# Mutating a nanobody against an Actinomycetes carrier domain-containing protein

Target: MWSHGGRRENGVPESNVLDEVVRLIVEVVGEDVLVGIEITPATTFSDDLGLESIEFVALADRLRERYGDKVDLVAFLGEMDIDQIMAMTVGRLVDHIEARPVVSTG

Starting nanobody, numbered sequentially: QVQLQESGGGLVQAGGSLRLSCAASGNELGLVILGWYRQAPGKEREFVAAITLSGSTKYADSVKGRFTISRDNAKNTVYLQMNSLKPEDTAVYYCASGFNDYWGQGTQVTVSS

Predicted starting complex, target first:
Amino acid sequence: MWSHGGRRENGVPESNVLDEVVRLIVEVVGEDVLVGIEITPATTFSDDLGLESIEFVALADRLRERYGDKVDLVAFLGEMDIDQIMAMTVGRLVDHIEARPVVSTG
Amino acid sequence: QVQLQESGGGLVQAGGSLRLSCAASGNELGLVILGWYRQAPGKEREFVAAITLSGSTKYADSVKGRFTISRDNAKNTVYLQMNSLKPEDTAVYYCASGFNDYWGQGTQVTVSS
Repeated sequence: MWSHGGRRENGVPESNVLDEVVRLIVEVVGEDVLVGIEITPATTFSDDLGLESIEFVALADRLRERYGDKVDLVAFLGEMDIDQIMAMTVGRLVDHIEARPVVSTG
Repeated sequence: QVQLQESGGGLVQAGGSLRLSCAASGNELGLVILGWYRQAPGKEREFVAAITLSGSTKYADSVKGRFTISRDNAKNTVYLQMNSLKPEDTAVYYCASGFNDYWGQGTQVTVSS
């Protein structure tokens, strides 16, 4: 059951995808742009962060470097309709990265 | 970086047709969504149509059934086929990409009655 400590999750590197994505967003956009903004899973790239395509490309490149070629954001976005892409949240991206391709025997 | 170049604008009589083209180049992530916006004098820029790399489309209600967006992924070119044109369609038409942070310079469409 959920621990009140909450901090135990720091001991699991792959459970830190949100923290890594947030860190990379800050690196790409710059901390001056993010003054007064807390990035959460509900934060949208377009409306909340105002992320431009060049910044999203830089983020995608860093994610591919960190998590490998399995991070294919062109394919990920290509599965969404336009409304879904324009409303995409940080959490949606984190979920995509955490949902590693699992080759089920069968 | 994404670069966008519109063409195909012009003067046309009401009821007529026009086809706009937008040649796009640049980073593939910025080209996943391509679309068209328009701006009439004294009005806010408004959405017209968009298309994804996989062919999913969206249209403004005011153009549904009259305009068709398409793309040629091999050429990275987006088209807007505009039929049954009305004077109200008169505007500068802009090609846009990604999170709408890249825009072409626009092409004028003028529909005379």

All structures and binding effects here are predicted by computation, not measured in a laboratory.

## E28->A + G30->L

In the binder's CDR1, E28 rests against target V74, while G30 grazes V57. Is mutating them to alanine and leucine deleterious to predicted binding?

No, it is highly advantageous, and this mutant becomes the incumbent, the design to beat. A28 only brushes V74, but L30 covers target S53 and V57, and binder F99 gains target L51. Added hydrophobic contact probably helps, though neither mutation is tested alone.

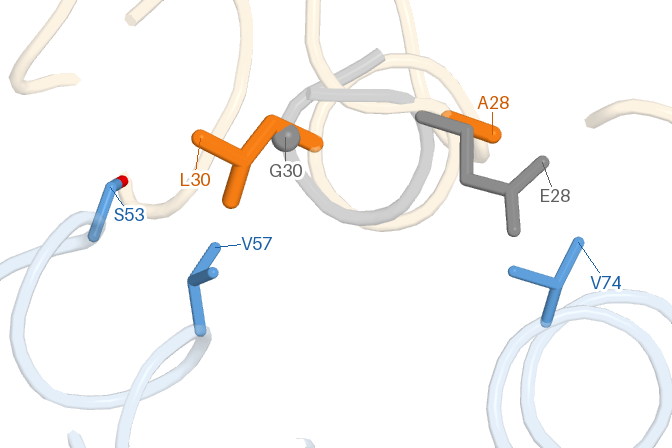
G30->L and E28->A beside target S53, V57 and V74, with old side chains gray, new ones orange and target residues blue. The close-ups each come from a single predicted structure, whose polar contacts are dashed; the text goes by what most predictions agree on, which may be fewer bonds.

## T52->S

Binder T52, in CDR2, lies against target I82. Before serine goes on an order sheet, does it hurt predicted binding?

No, it helps, and the mutant takes over as incumbent. S52 still meets I82, binder S56 gains a hydrogen bond to I82's backbone, and binder K58 contacts I82, although binder V32 loses target V74. Removing a methyl group may let CDR2 settle closer.

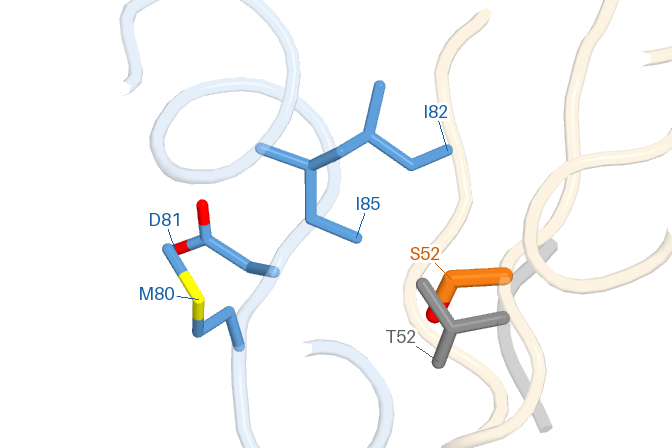
T52->S with target M80, D81, I82 and I85.

## A28->F + S54->M

Binder A28 skims target V74, and CDR2's S54 skims target G78 and M80. Is it true that enlarging both leaves predicted binding unaffected?

No, it drops sharply. F28 reaches V74 and M54 reaches G78, but binder I33 loses target M86. Extra bulk at the edges may unseat the binder.

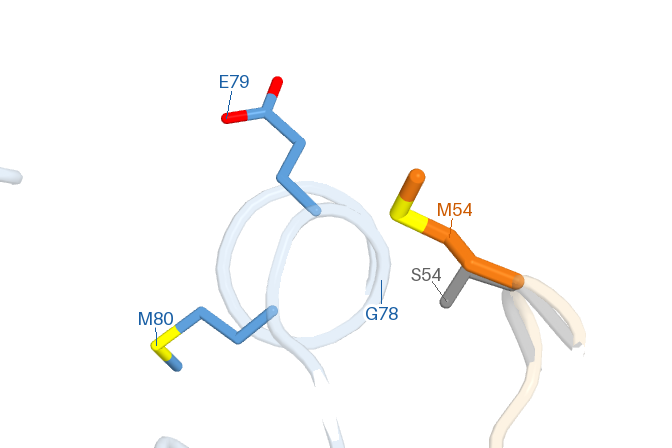
S54->M with target G78, E79 and M80.

## L29->T + S56->T

CDR1's L29 nestles among target F56, V57, L73 and V74. CDR2's S56 touches target D81 and hydrogen-bonds to I82's backbone. Two threonines: keep or toss?

Toss; predicted binding worsens greatly. T29 retains only F56, and T56 loses the hydrogen bond. Threonine seems too short and polar for the hydrophobic patch, though either loss could matter.

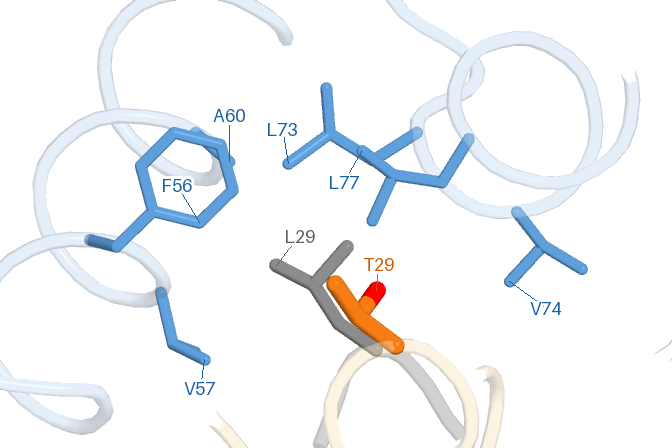
L29->T with target F56, V57, L73 and V74.

## L29->I + S54->L

Binder L29 spans that same patch, while S54 lightly touches target G78 and M80. What would you anticipate from isoleucine and leucine, respectively?

A predicted decline. L54 gains firmer contact with target M80, but I29 misses L73 and V74, while binder I33 and F99 lose target M86 and L51, respectively. Isoleucine branches nearer the backbone than leucine, so shape may matter alongside hydrophobicity.

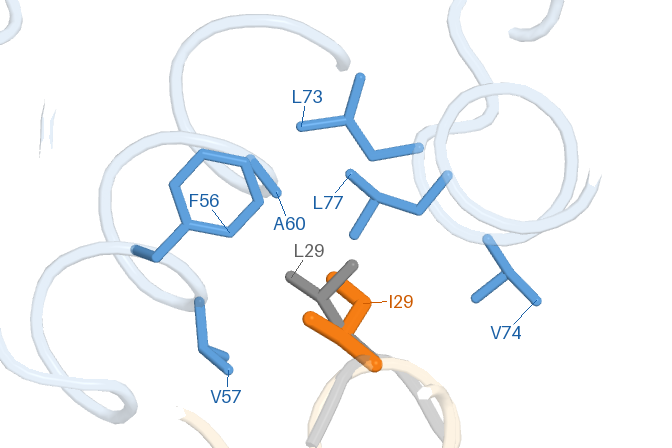
L29->I with target F56, V57, L73 and V74.

## L30->G + N100->D

Binder L30 covers target S53 and V57, whereas N100, in CDR3, has no lasting target contact. Is this pair deleterious?

Yes, predicted binding falls steeply. D100 hydrogen-bonds to target S53, but G30 gives up V57, and binder F99 loses target L51, E52 and its backbone bond to S53. The new polar contacts apparently cannot repay those losses.

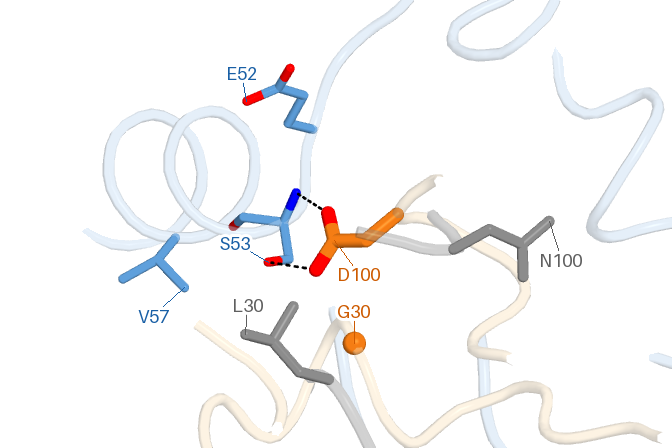
L30->G and N100->D with target E52, S53 and V57.

## I51->L

CDR2's I51 just brushes target I82. Before ordering the leucine mutant, should we expect binding to suffer?

No, the prediction is essentially neutral, and the incumbent stays. Leucine brushes I82 just as lightly, suggesting that this position contributes little directly.

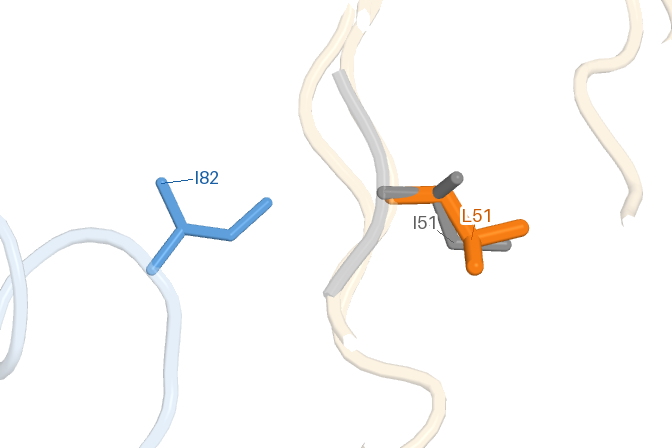
I51->L with target I82.

## S52->E

Binder S52 sits against target I82. Is it true that glutamate would make no difference?

No, predicted binding drops. The glutamate still touches I82, and binder V32 regains target V74, but binder S56 and K58 lose their hydrogen bond and contact with I82, respectively. This reverses the changes seen with T52->S, consistent with a larger side chain displacing CDR2.

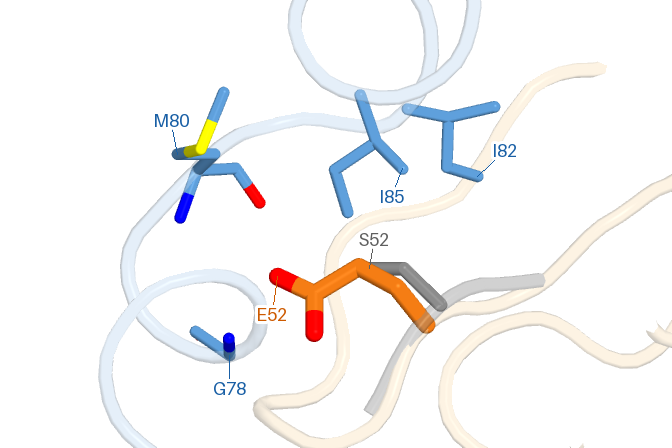
S52->E with target G78, M80, I82 and I85.

## I33->V

CDR1's I33 leans on target I85 and M86. Valine: keep or toss?

Either, since predicted binding hardly changes; the incumbent keeps isoleucine. V33 holds I85 but not M86, binder V32 gains target V74, and binder F99 loses target E52. A slightly shorter branched side chain appears sufficient.

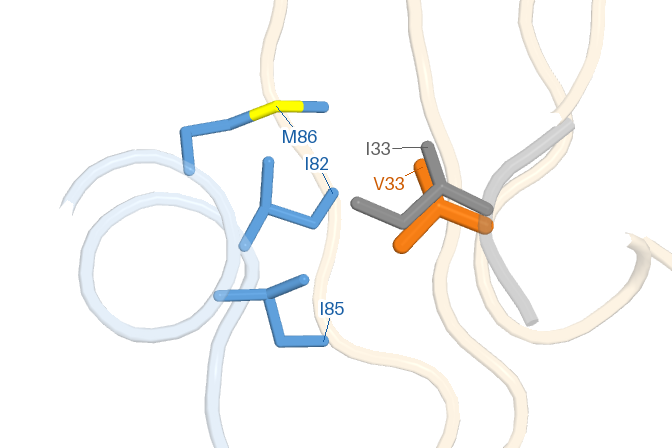
I33->V with target I82, I85 and M86.

## L53->F + F99->D

CDR2's L53 rests on target G78. CDR3's F99 contacts target L51, E52 and F56, and its backbone hydrogen-bonds to S53. What would you anticipate from this pair?

A large predicted decline, with no reliable placement of the binder. Aspartate puts a negative charge near target E52 and removes a ring from beside F56, a plausible cause, though binder F53 may contribute.

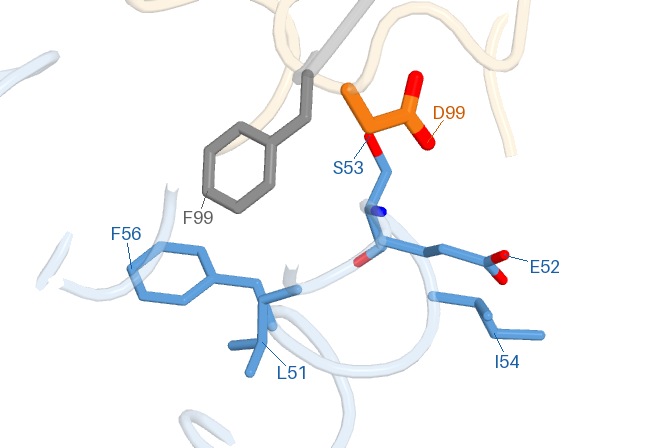
F99->D, laid onto the incumbent's pose, with target L51, E52, S53 and F56.

## A28->P + F99->Y

Binder A28 grazes target V74, while F99 meets target L51, E52, S53 and F56. Are proline and tyrosine deleterious here?

No, they are predicted to be advantageous, and this mutant is the new incumbent. P28 still grazes V74, Y99 keeps only F56, and binder Y102 loses target S53. These contacts do not explain the gain. Proline might stiffen CDR1, but neither mutation can be credited separately.

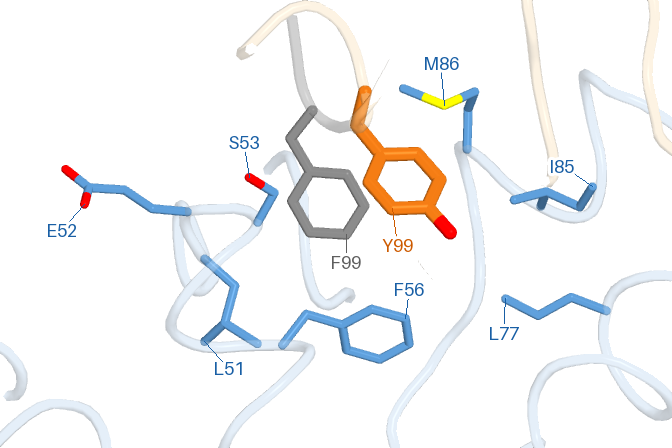
F99->Y with target L51, E52, S53 and F56.

## S56->L + K58->Y

Binder S56 touches target D81 and bonds to I82's backbone. Nearby in CDR2, K58 lies along I82 and forms a salt bridge with target D83. Before this pair is ordered, does it hurt?

Yes, predicted binding suffers badly, and the complex cannot be modelled with confidence. Leucine lacks serine's hydroxyl and tyrosine lacks lysine's charge, so both polar links are probably forfeited.

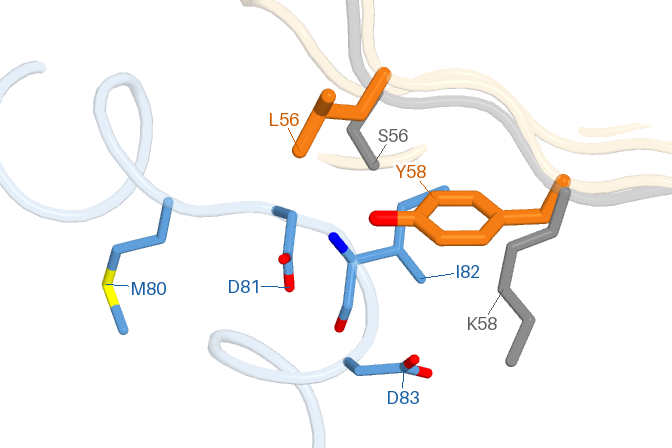
K58->Y and S56->L, laid onto the incumbent's pose, with target D81, I82 and D83.

## L30->F + S56->K

Binder L30 lies over target S53 and V57, and S56 sits against D81 and I82. Is it true that phenylalanine and lysine leave binding unaffected?

No, it is predicted to plunge, leaving the binder's position uncertain. Although lysine might seem to suit acidic D81, either larger side chain could crowd a close fit.

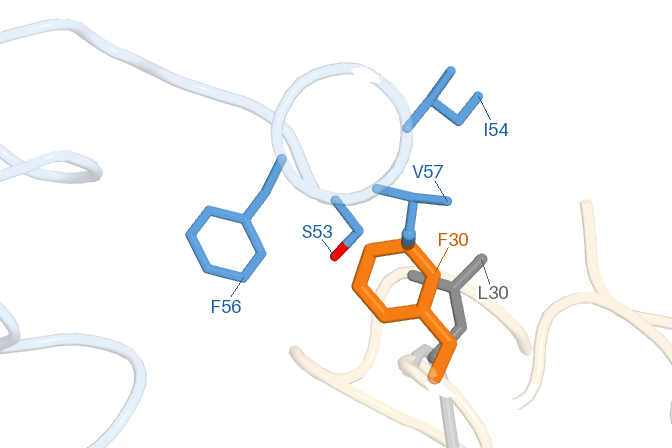
L30->F with target S53, I54, F56 and V57.

## L29->K + D101->Y

Binder L29 fills the patch around target F56 and L73, while CDR3's D101 hydrogen-bonds to target S53's backbone and side chain. Keep or toss these mutations?

Toss; predicted binding is far worse, and no dependable arrangement emerges. Lysine brings charge to a hydrophobic surface, and tyrosine is unlikely to reproduce aspartate's bonds. Either could be responsible.

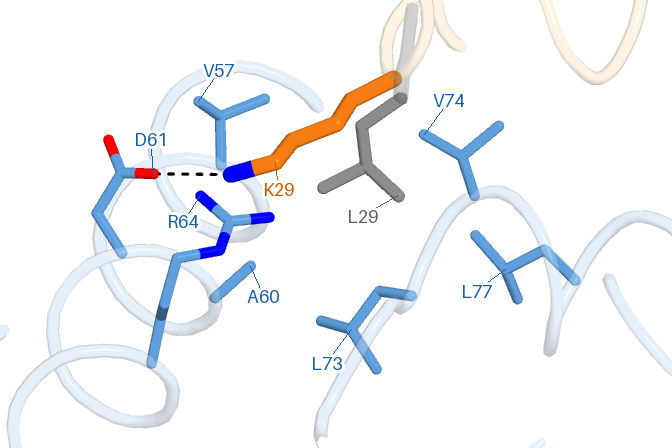
L29->K with target V57, A60, L73 and V74.

## P28->D + I33->L

Binder P28 skims target V74, and I33 now contacts target I82, I85 and M86. What would you anticipate from aspartate and leucine?

A decline in predicted binding. D28 also skims V74, but L33 retains only I82. Binder V32 gains V74 and Y99 gains a backbone bond to target S53, without compensating. Since valine kept I85 and was tolerated, losing I85 may matter, as may losing proline.

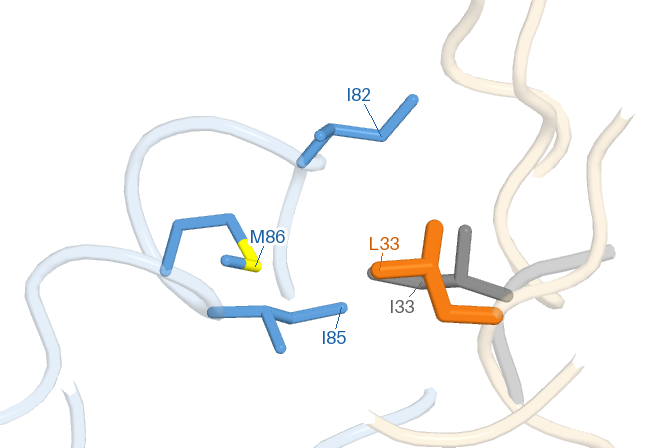
I33->L with target I82, I85 and M86.

## S52->W

In the incumbent, S52 lightly touches target M80, I82 and I85. Is tryptophan deleterious?

Yes, severely so in the prediction, which yields no trustworthy complex. Despite the hydrophobic surroundings, there is probably too little room: threonine, glutamate and tryptophan all fare worse than serine.

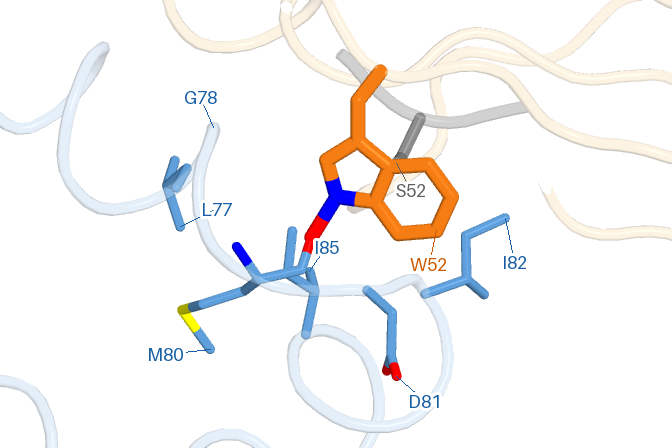
S52->W with target L77, M80, I82 and I85.

## L29->H + Y99->D

Binder L29 and Y99 both touch target F56, with L29 also meeting V57, L73 and V74. Before ordering this mutant, should we expect harm?

Yes, predicted binding suffers greatly. H29 contacts target A60, L73 and V74, and D99 hydrogen-bonds to target S53, but both abandon F56. Binder S52 gains target I82, while I33 loses M86. Uncovering F56 is a likely cost.

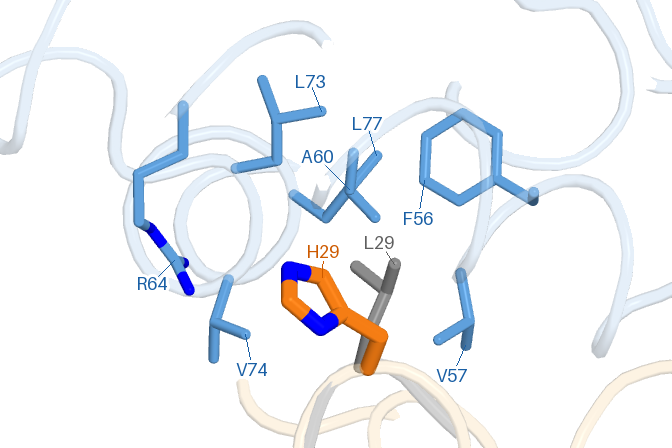
L29->H with target F56, V57, A60, L73 and V74.

## I51->G + S54->D

Binder I51 grazes target I82, and S54 now hydrogen-bonds to target M80's backbone. Is it true that glycine and aspartate change nothing?

No, predicted binding drops. G51 still grazes I82 and binder S52 meets it more firmly, but D54 trades the hydrogen bond for contact with M80 and acidic D81. Charge repulsion or a glycine-loosened CDR2 could explain the decline.

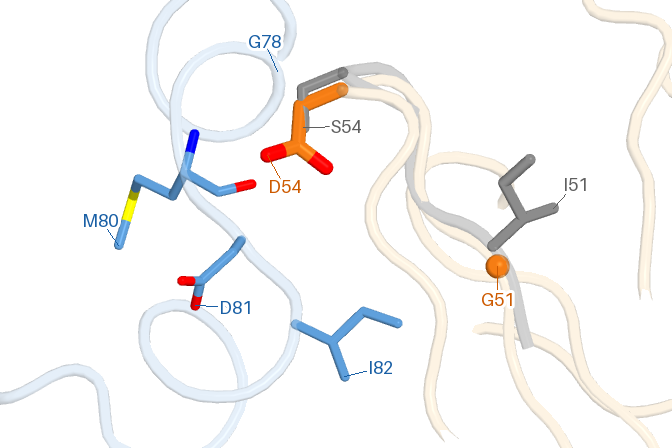
S54->D and I51->G with target G78, M80, D81 and I82.

## The resulting design

The best design carries E28->P + G30->L + T52->S + F99->Y. It is predicted to bind far better than the starting nanobody, with a confidently modelled interface.

Final sequence: QVQLQESGGGLVQAGGSLRLSCAASGNPLLLVILGWYRQAPGKEREFVAAISLSGSTKYADSVKGRFTISRDNAKNTVYLQMNSLKPEDTAVYYCASGYNDYWGQGTQVTVSS

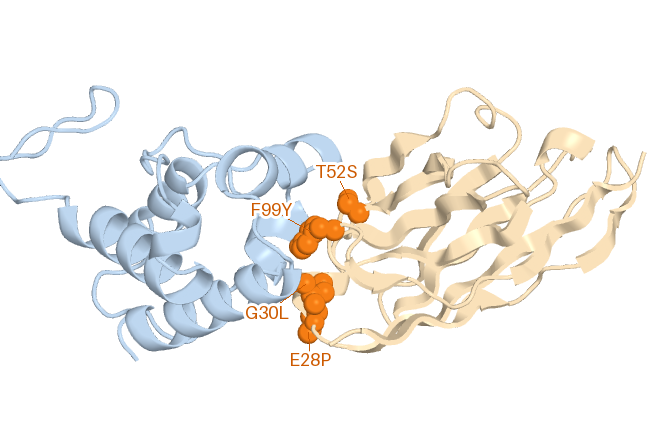
The final complex, with the target pale blue, the binder pale orange and side chains that differ from the start as orange spheres.

## What this target wants

The predictions favor hydrophobic side chains fitted to the target's helices: leucine at binder position 29 against target F56, V57, L73 and V74, leucine at 30 over S53 and V57, isoleucine or valine at 33 against I85, and an aromatic ring at 99 against F56. Binder 28 is peripheral, with proline in the best design.

They also favor small residues in CDR2, most clearly serine at 52. Binder S54 and S56 hydrogen-bond to the backbone of target M80 and I82, respectively. Binder K58 pairs with target D83, and D101 bonds to target S53.

Avoid bulk at 52. Paired mutations give less certain warnings against polar residues at 29, aspartate at 99, larger residues at 54 and 56, and giving up L30, K58 or D101.